# Edits to a minibinder against a Listeria DUF3958 family protein

The target is a DUF3958 family protein from Listeria.

Target sequence: MNEWEKLNTQERVLLEQEDHIRQEIKQLSYIKAQYDSNLREGRNFIHECEQLFHKSDKPYFYQQAMDEFSYESRQAITYLEETEETTYREKKKMEQELNDVMHHKRKLALAAKESNL

Starting binder sequence: MADPFRRIFRSLESLFDRLADHLEEERDDSDDGDGSETARRLARRFSRFFPEFLSARPKLIRFLERRRR

Predicted complex (target, then binder):
Amino acid sequence: MNEWEKLNTQERVLLEQEDHIRQEIKQLSYIKAQYDSNLREGRNFIHECEQLFHKSDKPYFYQQAMDEFSYESRQAITYLEETEETTYREKKKMEQELNDVMHHKRKLALAAKESNL
Amino acid sequence: MADPFRRIFRSLESLFDRLADHLEEERDDSDDGDGSETARRLARRFSRFFPEFLSARPKLIRFLERRRR
């Protein structure tokens, strides 16, 4: 396989990988939005319980439940945001690799034209 | 190695299980009809919410596991 054919193969693979990671970024954004909505609903539910049962024998329970839920919800969102950052860095790396391949192909094409002169 | 998201989700599941048990106690302890009706409304809302919360877990875990490869 000559150098031009190797570069074409590499370019095709990188384009497929870039499309895949672009789809993963969209999927992650959608999942994050759904999870954020679920966590908001959970928070609202515990808050309503706290308001309606604050005079019960165990008012401290709902306060603790809200604190625990808020803590774990923040941890979950932070993890998803870190995943988004990592995925975005991977996409930028693929874009740089693709740019390098395309630059190399242009150099080969120019060299071929100059040899014909 | 420990998956932080699995720990978080186990903690949330445990929290909601305890919350469900506590709501049943509030329903059983209520002497007035308004308190019992309120507890029943909250239990119905919880029974709709909690399955949706649980259904998001497998989708997210599958996505995160794919990215680790």

All structures and changes in binding described here are computed predictions, not measurements.

## L to A at position 42, A to G at position 56

In the binder's second helix, L42 lies against target F45, E48, C49, L52 and F53, while A56 grazes target Y35 and N38. Predicted binding is essentially unchanged, so the starting design remains the baseline. A42 retains only target F45, but binder A39 now meets target F53, which may offset the loss.

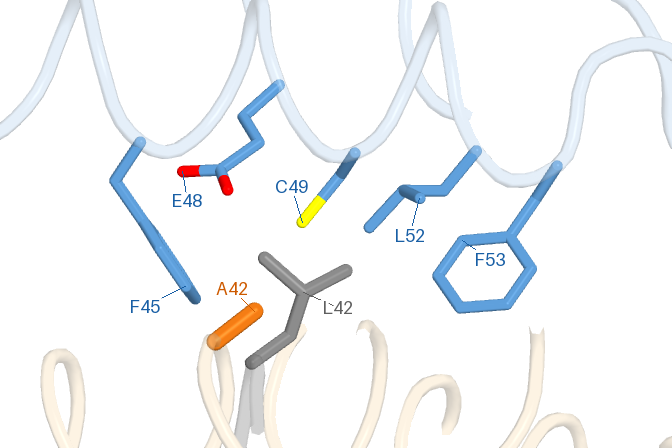
L to A at position 42, with the old side chain gray, the new one orange, and target F45, E48, C49, L52 and F53 blue. In every panel, a dashed line is a polar contact in that particular model; the text goes by what most predictions agree on, which may be fewer bonds.

## F to S at position 46, A to I at position 56, R to H at position 57

In the second helix, binder F46 rests on target F45, A56 skims target Y35 and N38, and R57 has no lasting partner. The variant outperforms the baseline in silico and replaces it. S46 still touches target F45, I56 packs against target Q34 and Y35, and H57 hydrogen-bonds to that tyrosine. Binder F50 and F53 also gain contacts. Fuller packing along this helix may explain the gain, though no edit can be credited alone.

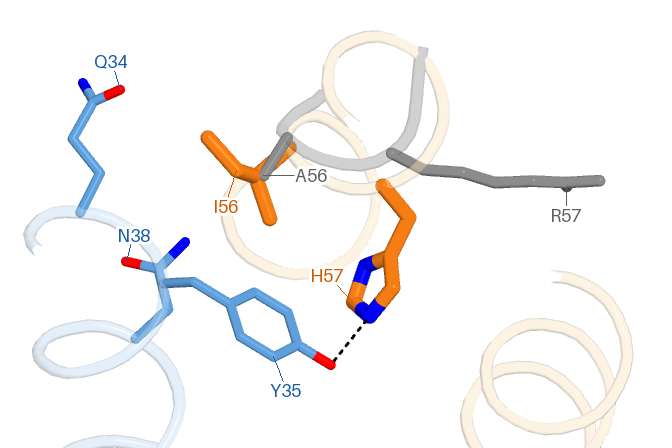
A to I at position 56 and R to H at position 57, with target Q34, Y35 and N38.

## M to S at position 1, H to I at position 57

The binder's terminal M1 has no stable contact, whereas H57 packs against and hydrogen-bonds to target Y35. The modelled interaction gets stronger, and both edits are carried forward. Neither new residue engages the target steadily, so local contacts do not explain the result. The effect may be indirect, since binder F5 gains target L80, I8 gains target Y79, and S11 hydrogen-bonds to target E72.

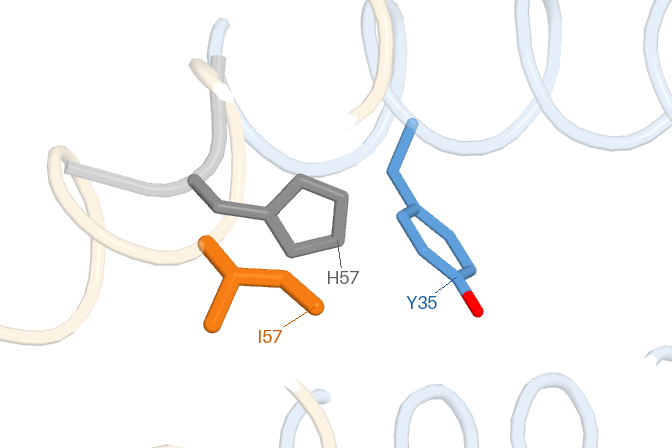
H to I at position 57, beside target Y35.

## A to V at position 39

Binder A39, in the second helix, only brushes target F53. The calculation favors neither design, and the baseline stays. The larger valine does settle against that ring, but the added packing appears to matter little.

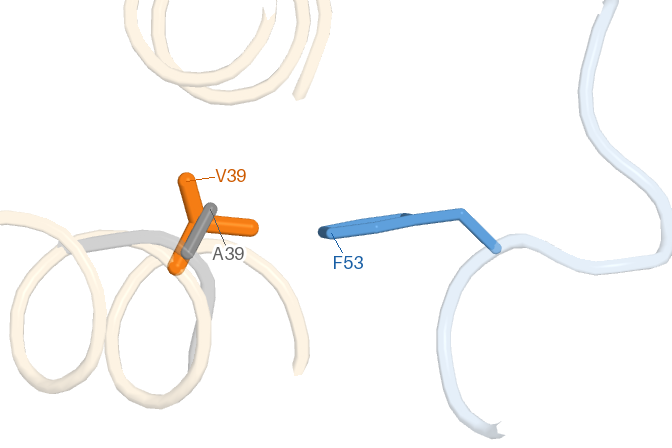
A to V at position 39, beside target F53.

## F to Y at position 5

Binder F5, in the first helix, sits on target A76, Y79 and L80. The edit is expected to make little difference and is not kept. Y5 hydrogen-bonds to target T83 and the backbone of target Y79 and L80, but packs only against Y79. The polar gains may merely balance lost packing and the cost of stripping water from the hydroxyl.

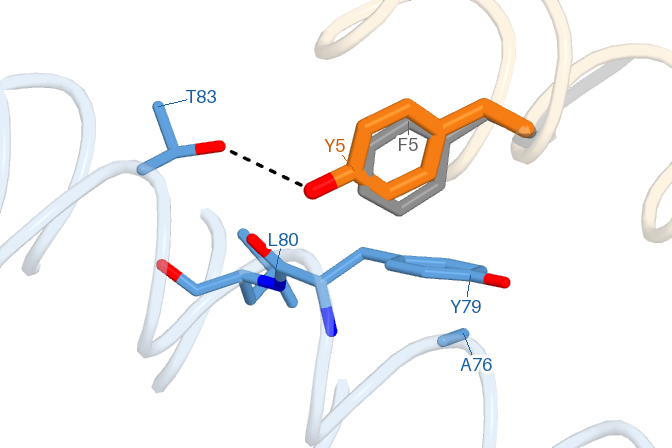
F to Y at position 5, with target A76, Y79, L80 and T83.

## L to R at position 15, L to M at position 42, I to E at position 56

Binder L15, in the first helix, nestles against target A65, E68 and F69. L42 contacts target F45, E48 and F53, and I56 covers target Q34, Y35 and N38. Together the edits are predicted to diminish binding sharply and are dropped. The binder shifts position, R15 trades target A65 and F69 for salt bridges with target E68 and E72, M42 exchanges target F53 for L52, and E56 has no steady partner. Placing charges at hydrophobic packing sites is the likely cost.

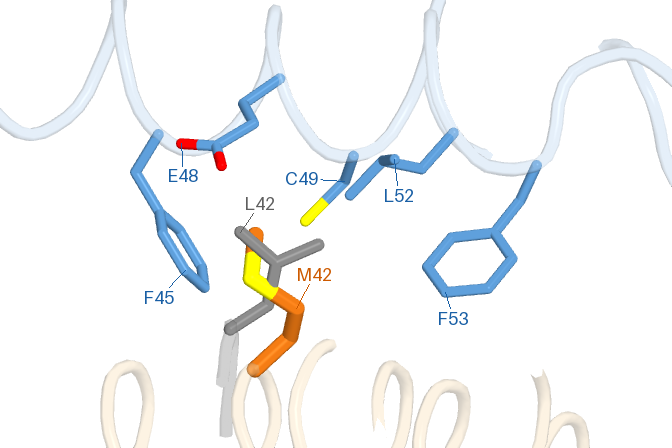
L to M at position 42, with target F45, E48, C49, L52 and F53.

## L to F at position 19, F to T at position 49

In the binder's first helix, L19 touches target I46, F61, Y62 and A65; in the second, F49 lies over target N38, E41 and G42. The variant performs about the same in silico, leaving the baseline in place. F19 additionally reaches target F45 and C49, while T49 makes only glancing contact. A gain and a loss may cancel.

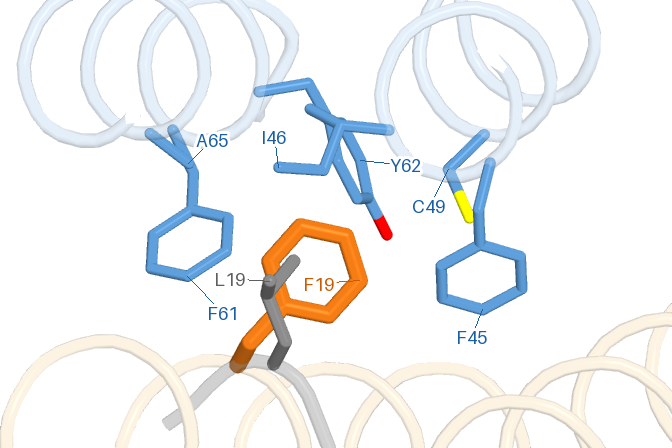
L to F at position 19, with target F45, I46, C49, F61, Y62 and A65.

## L to Q at position 15, R to V at position 45

Binder L15 contacts target A65, E68 and F69, while R45 lies on target F45 and forms a salt bridge with target E48. The calculation strongly disfavors the variant, which is discarded. Q15 keeps only target E68, V45 loses the salt bridge, and binder L19 leaves target I46 and A65. Poorer nonpolar packing around position 15 is a plausible cause, although the missing charge pair may contribute.

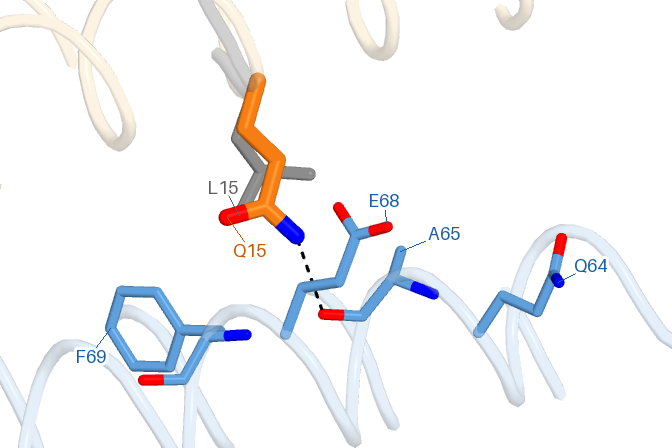
L to Q at position 15, with target Q64, A65, E68 and F69.

## F to L at position 16, A to N at position 39, R to Q at position 66

Binder F16 rests against target F69, A39 grazes target F53, and R66, near the C-terminus, hydrogen-bonds to target Q27. The modelled interaction gets weaker, so the baseline stands. N39 remains marginal, and L16 and Q66 both lose steady contact. These smaller side chains probably fall short of their partners, but their effects cannot be separated.

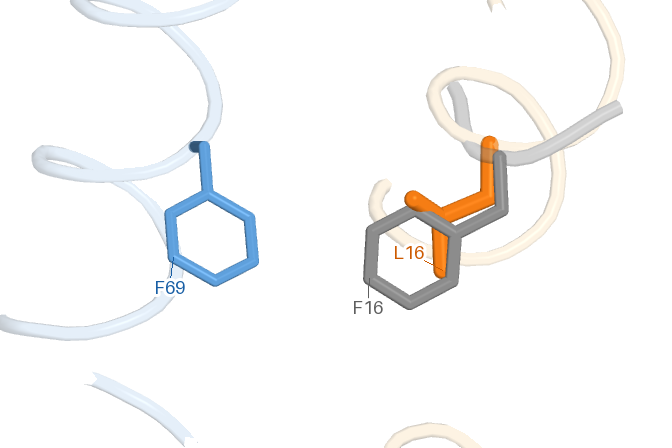
F to L at position 16, beside target F69.

## R to N at position 7, L to T at position 64

Binder R7 forms a salt bridge with target E72, and L64 lightly touches target T83. Predicted binding holds level, and neither edit is adopted. N7 gives up the bridge, while T64 stays peripheral. This charge pair appears dispensable, though new packing by binder L60, F63 and R67 may compensate.

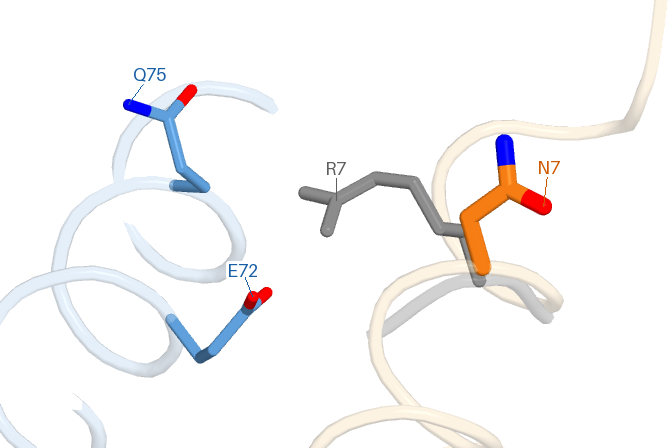
R to N at position 7, with target E72 and Q75.

## F to Y at position 5, L to F at position 15, E to M at position 52

Binder F5 contacts target A76, Y79 and L80, L15 contacts target A65, E68 and F69, and E52 sits near the like-charged target E41. The combination is expected to hurt binding greatly and is set aside. Y5 forms its hydrogen bonds again, M52 removes the charge repulsion, and F15 adds target I46, while binder L19 loses target I46 and A65. Because Y5 alone is neutral, crowding by the ring at position 15 is a reasonable inference, though M52 is not tested separately.

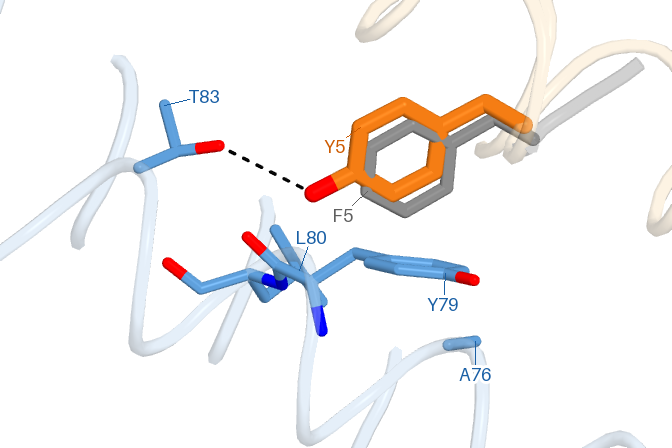
F to Y at position 5, with target A76, Y79, L80 and T83.

## H to Q at position 22, E to L at position 26, R to K at position 45

Late in the first helix, binder H22 touches target F61, and E26 meets target F53 and hydrogen-bonds to target S56. Binder R45 engages target F45 and E48. The modelled interaction is about as strong as before, and the baseline is retained. Q22 hydrogen-bonds to target K58, L26 packs against target L52 and F53 without the old hydrogen bond, and K45 preserves the salt bridge. These exchanges seem roughly even.

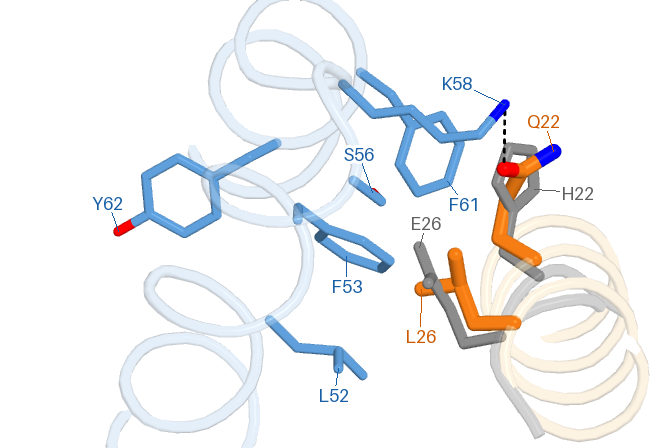
H to Q at position 22 and E to L at position 26, with target L52, F53, S56, K58, F61 and Y62.

## L to Y at position 15, L to Y at position 23

Binder L15 sits against target A65, E68 and F69, and L23, farther along the same helix, against target F45 and F53. In silico, the variant underperforms by a wide margin and is not kept. Y23 retains its partners, but Y15 merely brushes target E68. This again points to position 15, where a bulky, polar ring probably fits poorly.

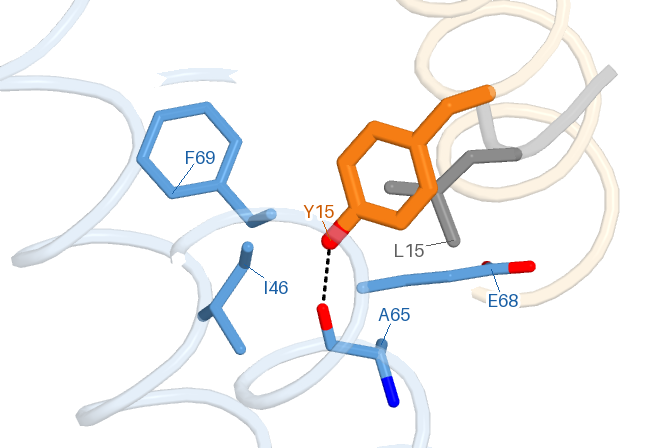
L to Y at position 15, with target I46, A65, E68 and F69.

## L to Y at position 12

Binder L12, in the first helix, lies against target F69 and E72. This single edit is predicted to boost binding and joins the baseline. Y12 keeps those contacts, packs against target Y35, and hydrogen-bonds to target Y35 and S73, including the serine's backbone. Tyrosine likely suits the site because its hydroxyl reaches polar partners while its ring preserves the existing packing.

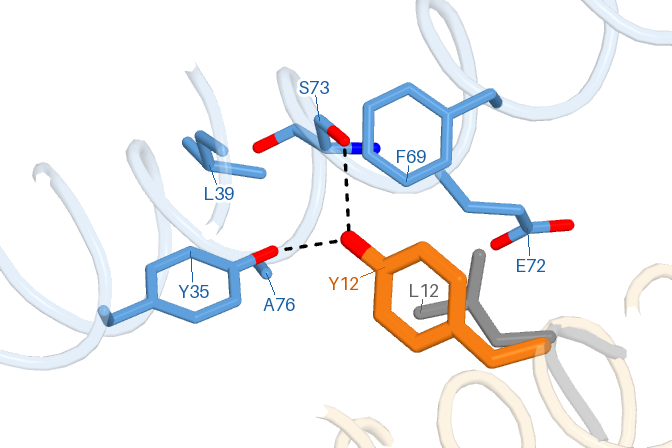
L to Y at position 12, with target Y35, L39, F69, E72, S73 and A76.

## F to L at position 49

Binder F49 covers target N38, E41 and G42. The edit is neutral in the calculation and is not carried forward. L49 touches target E41 and F45, suggesting that a smaller hydrophobic side chain can find comparable packing here.

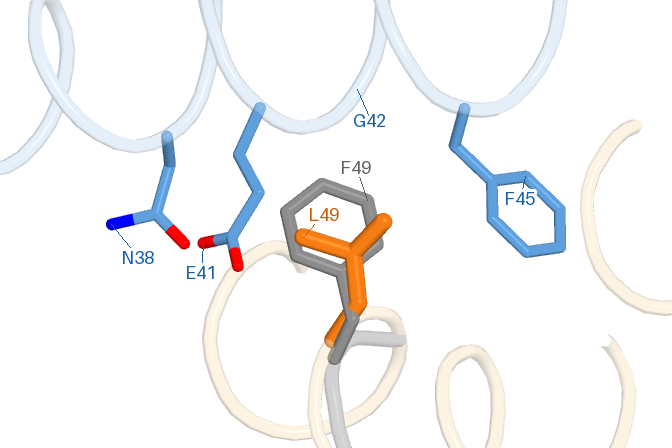
F to L at position 49, with target N38, E41, G42 and F45.

## S to K at position 11, L to W at position 42

Binder S11 hydrogen-bonds to target E72, and L42 contacts target F45, E48 and F53. The pair is disfavored by the calculation, so the baseline holds. K11 still touches target E72 but forms neither a hydrogen bond nor a salt bridge, while W42 spreads over target F45, C49, L52 and F53. The lost bond, the tryptophan's bulk or both may be responsible.

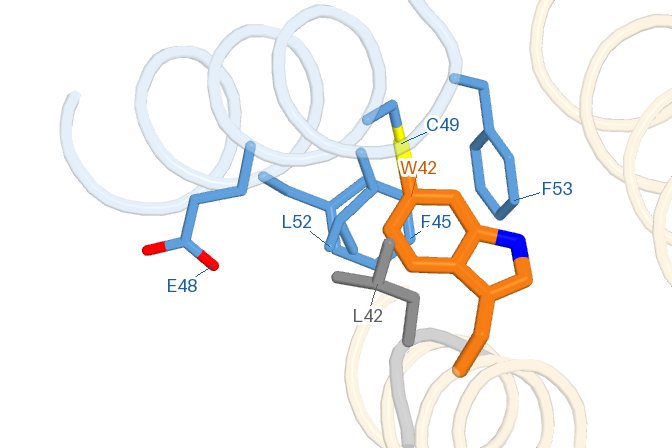
L to W at position 42, with target F45, E48, C49, L52 and F53.

## H to Q at position 22, K to S at position 59

Binder H22 rests on target K58, F61 and Y62, and K59, in the second helix, hydrogen-bonds to target Q34. Little change in binding is predicted, and the edits are not retained. Q22 keeps the aromatic partners, while S59 only skims target I31. The lost hydrogen bond may be worth little, as is common when water can take its place.

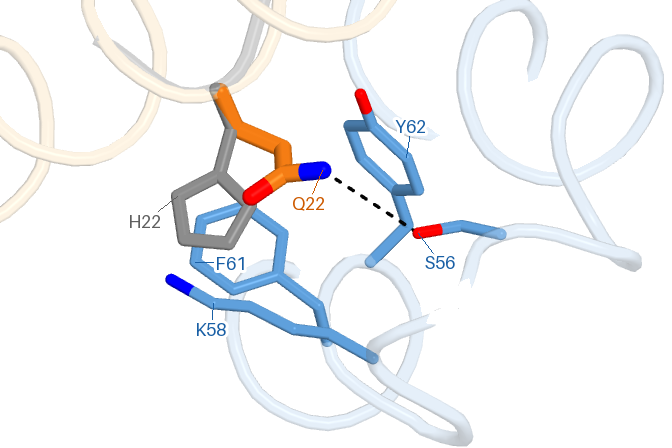
H to Q at position 22, with target S56, K58, F61 and Y62.

## A to I at position 2, H to Q at position 22, S to F at position 46

Binder A2 has no steady partner, H22 contacts target K58, F61 and Y62, and S46 touches target F45. The variant roughly matches the baseline in silico and does not replace it. I2 stays unengaged, Q22 keeps target F61 and Y62, and F46 meets target F45 as binder F50 loses it. Restoring this ring may simply exchange one contact for another.

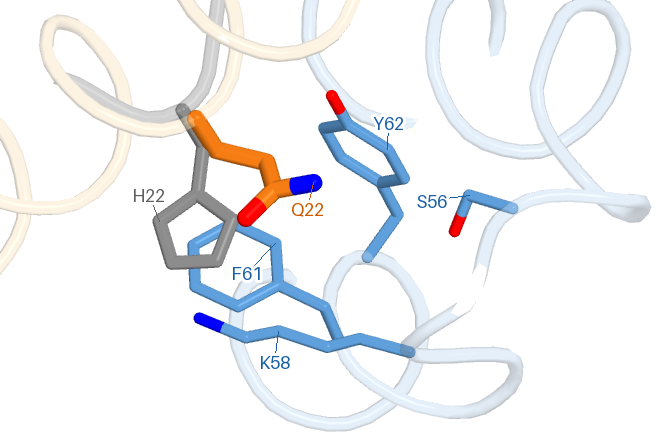
H to Q at position 22, with target S56, K58, F61 and Y62.

## The final design and what the predictions favor

The best design carries M to S at position 1, L to Y at position 12, F to S at position 46, A to I at position 56 and R to I at position 57. It far outperforms the starting design in silico, and its interface is predicted with confidence.

Final binder sequence: SADPFRRIFRSYESLFDRLADHLEEERDDSDDGDGSETARRLARRSSRFFPEFLSIIPKLIRFLERRRR

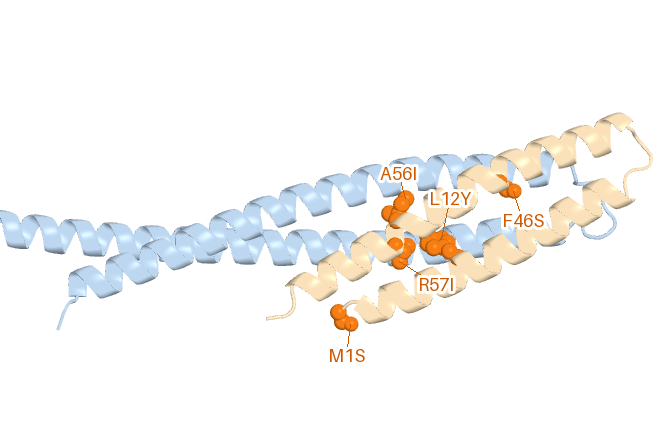
The final complex, with the target pale blue, the binder pale orange and side chains that differ from the start as orange spheres.

The predictions favor a binder whose two helices present a largely hydrophobic face. On the first, F5 and I8 cover target A76 and Y79, L15 and F16 meet target F69, and L19 meets target I46, F61 and Y62. Tyrosine at position 12, bonded to target Y35 and S73, is the only gain traced to a single edit. On the second helix, L42 lies on target F45, and binder F53 and I56 pack around target Y35 and N38, though the isoleucine's benefit is not isolated. Polar contacts accompany this face, including S11 with target E72 and R66 with target Q27.

Leucine is the favored residue at binder position 15: every variant with a charged, polar or aromatic replacement fares far worse in the calculation, although each carries other edits. With less certainty, the predictions argue against glutamate at binder position 56, smaller side chains at 16 and 66, and lysine at 11 combined with tryptophan at 42. Binder positions 7, 22, 46, 49 and 59 appear more tolerant. Extra contacts alone often bring no predicted gain, and the clearest benefit comes from adding hydrogen bonds while keeping the hydrophobic packing intact.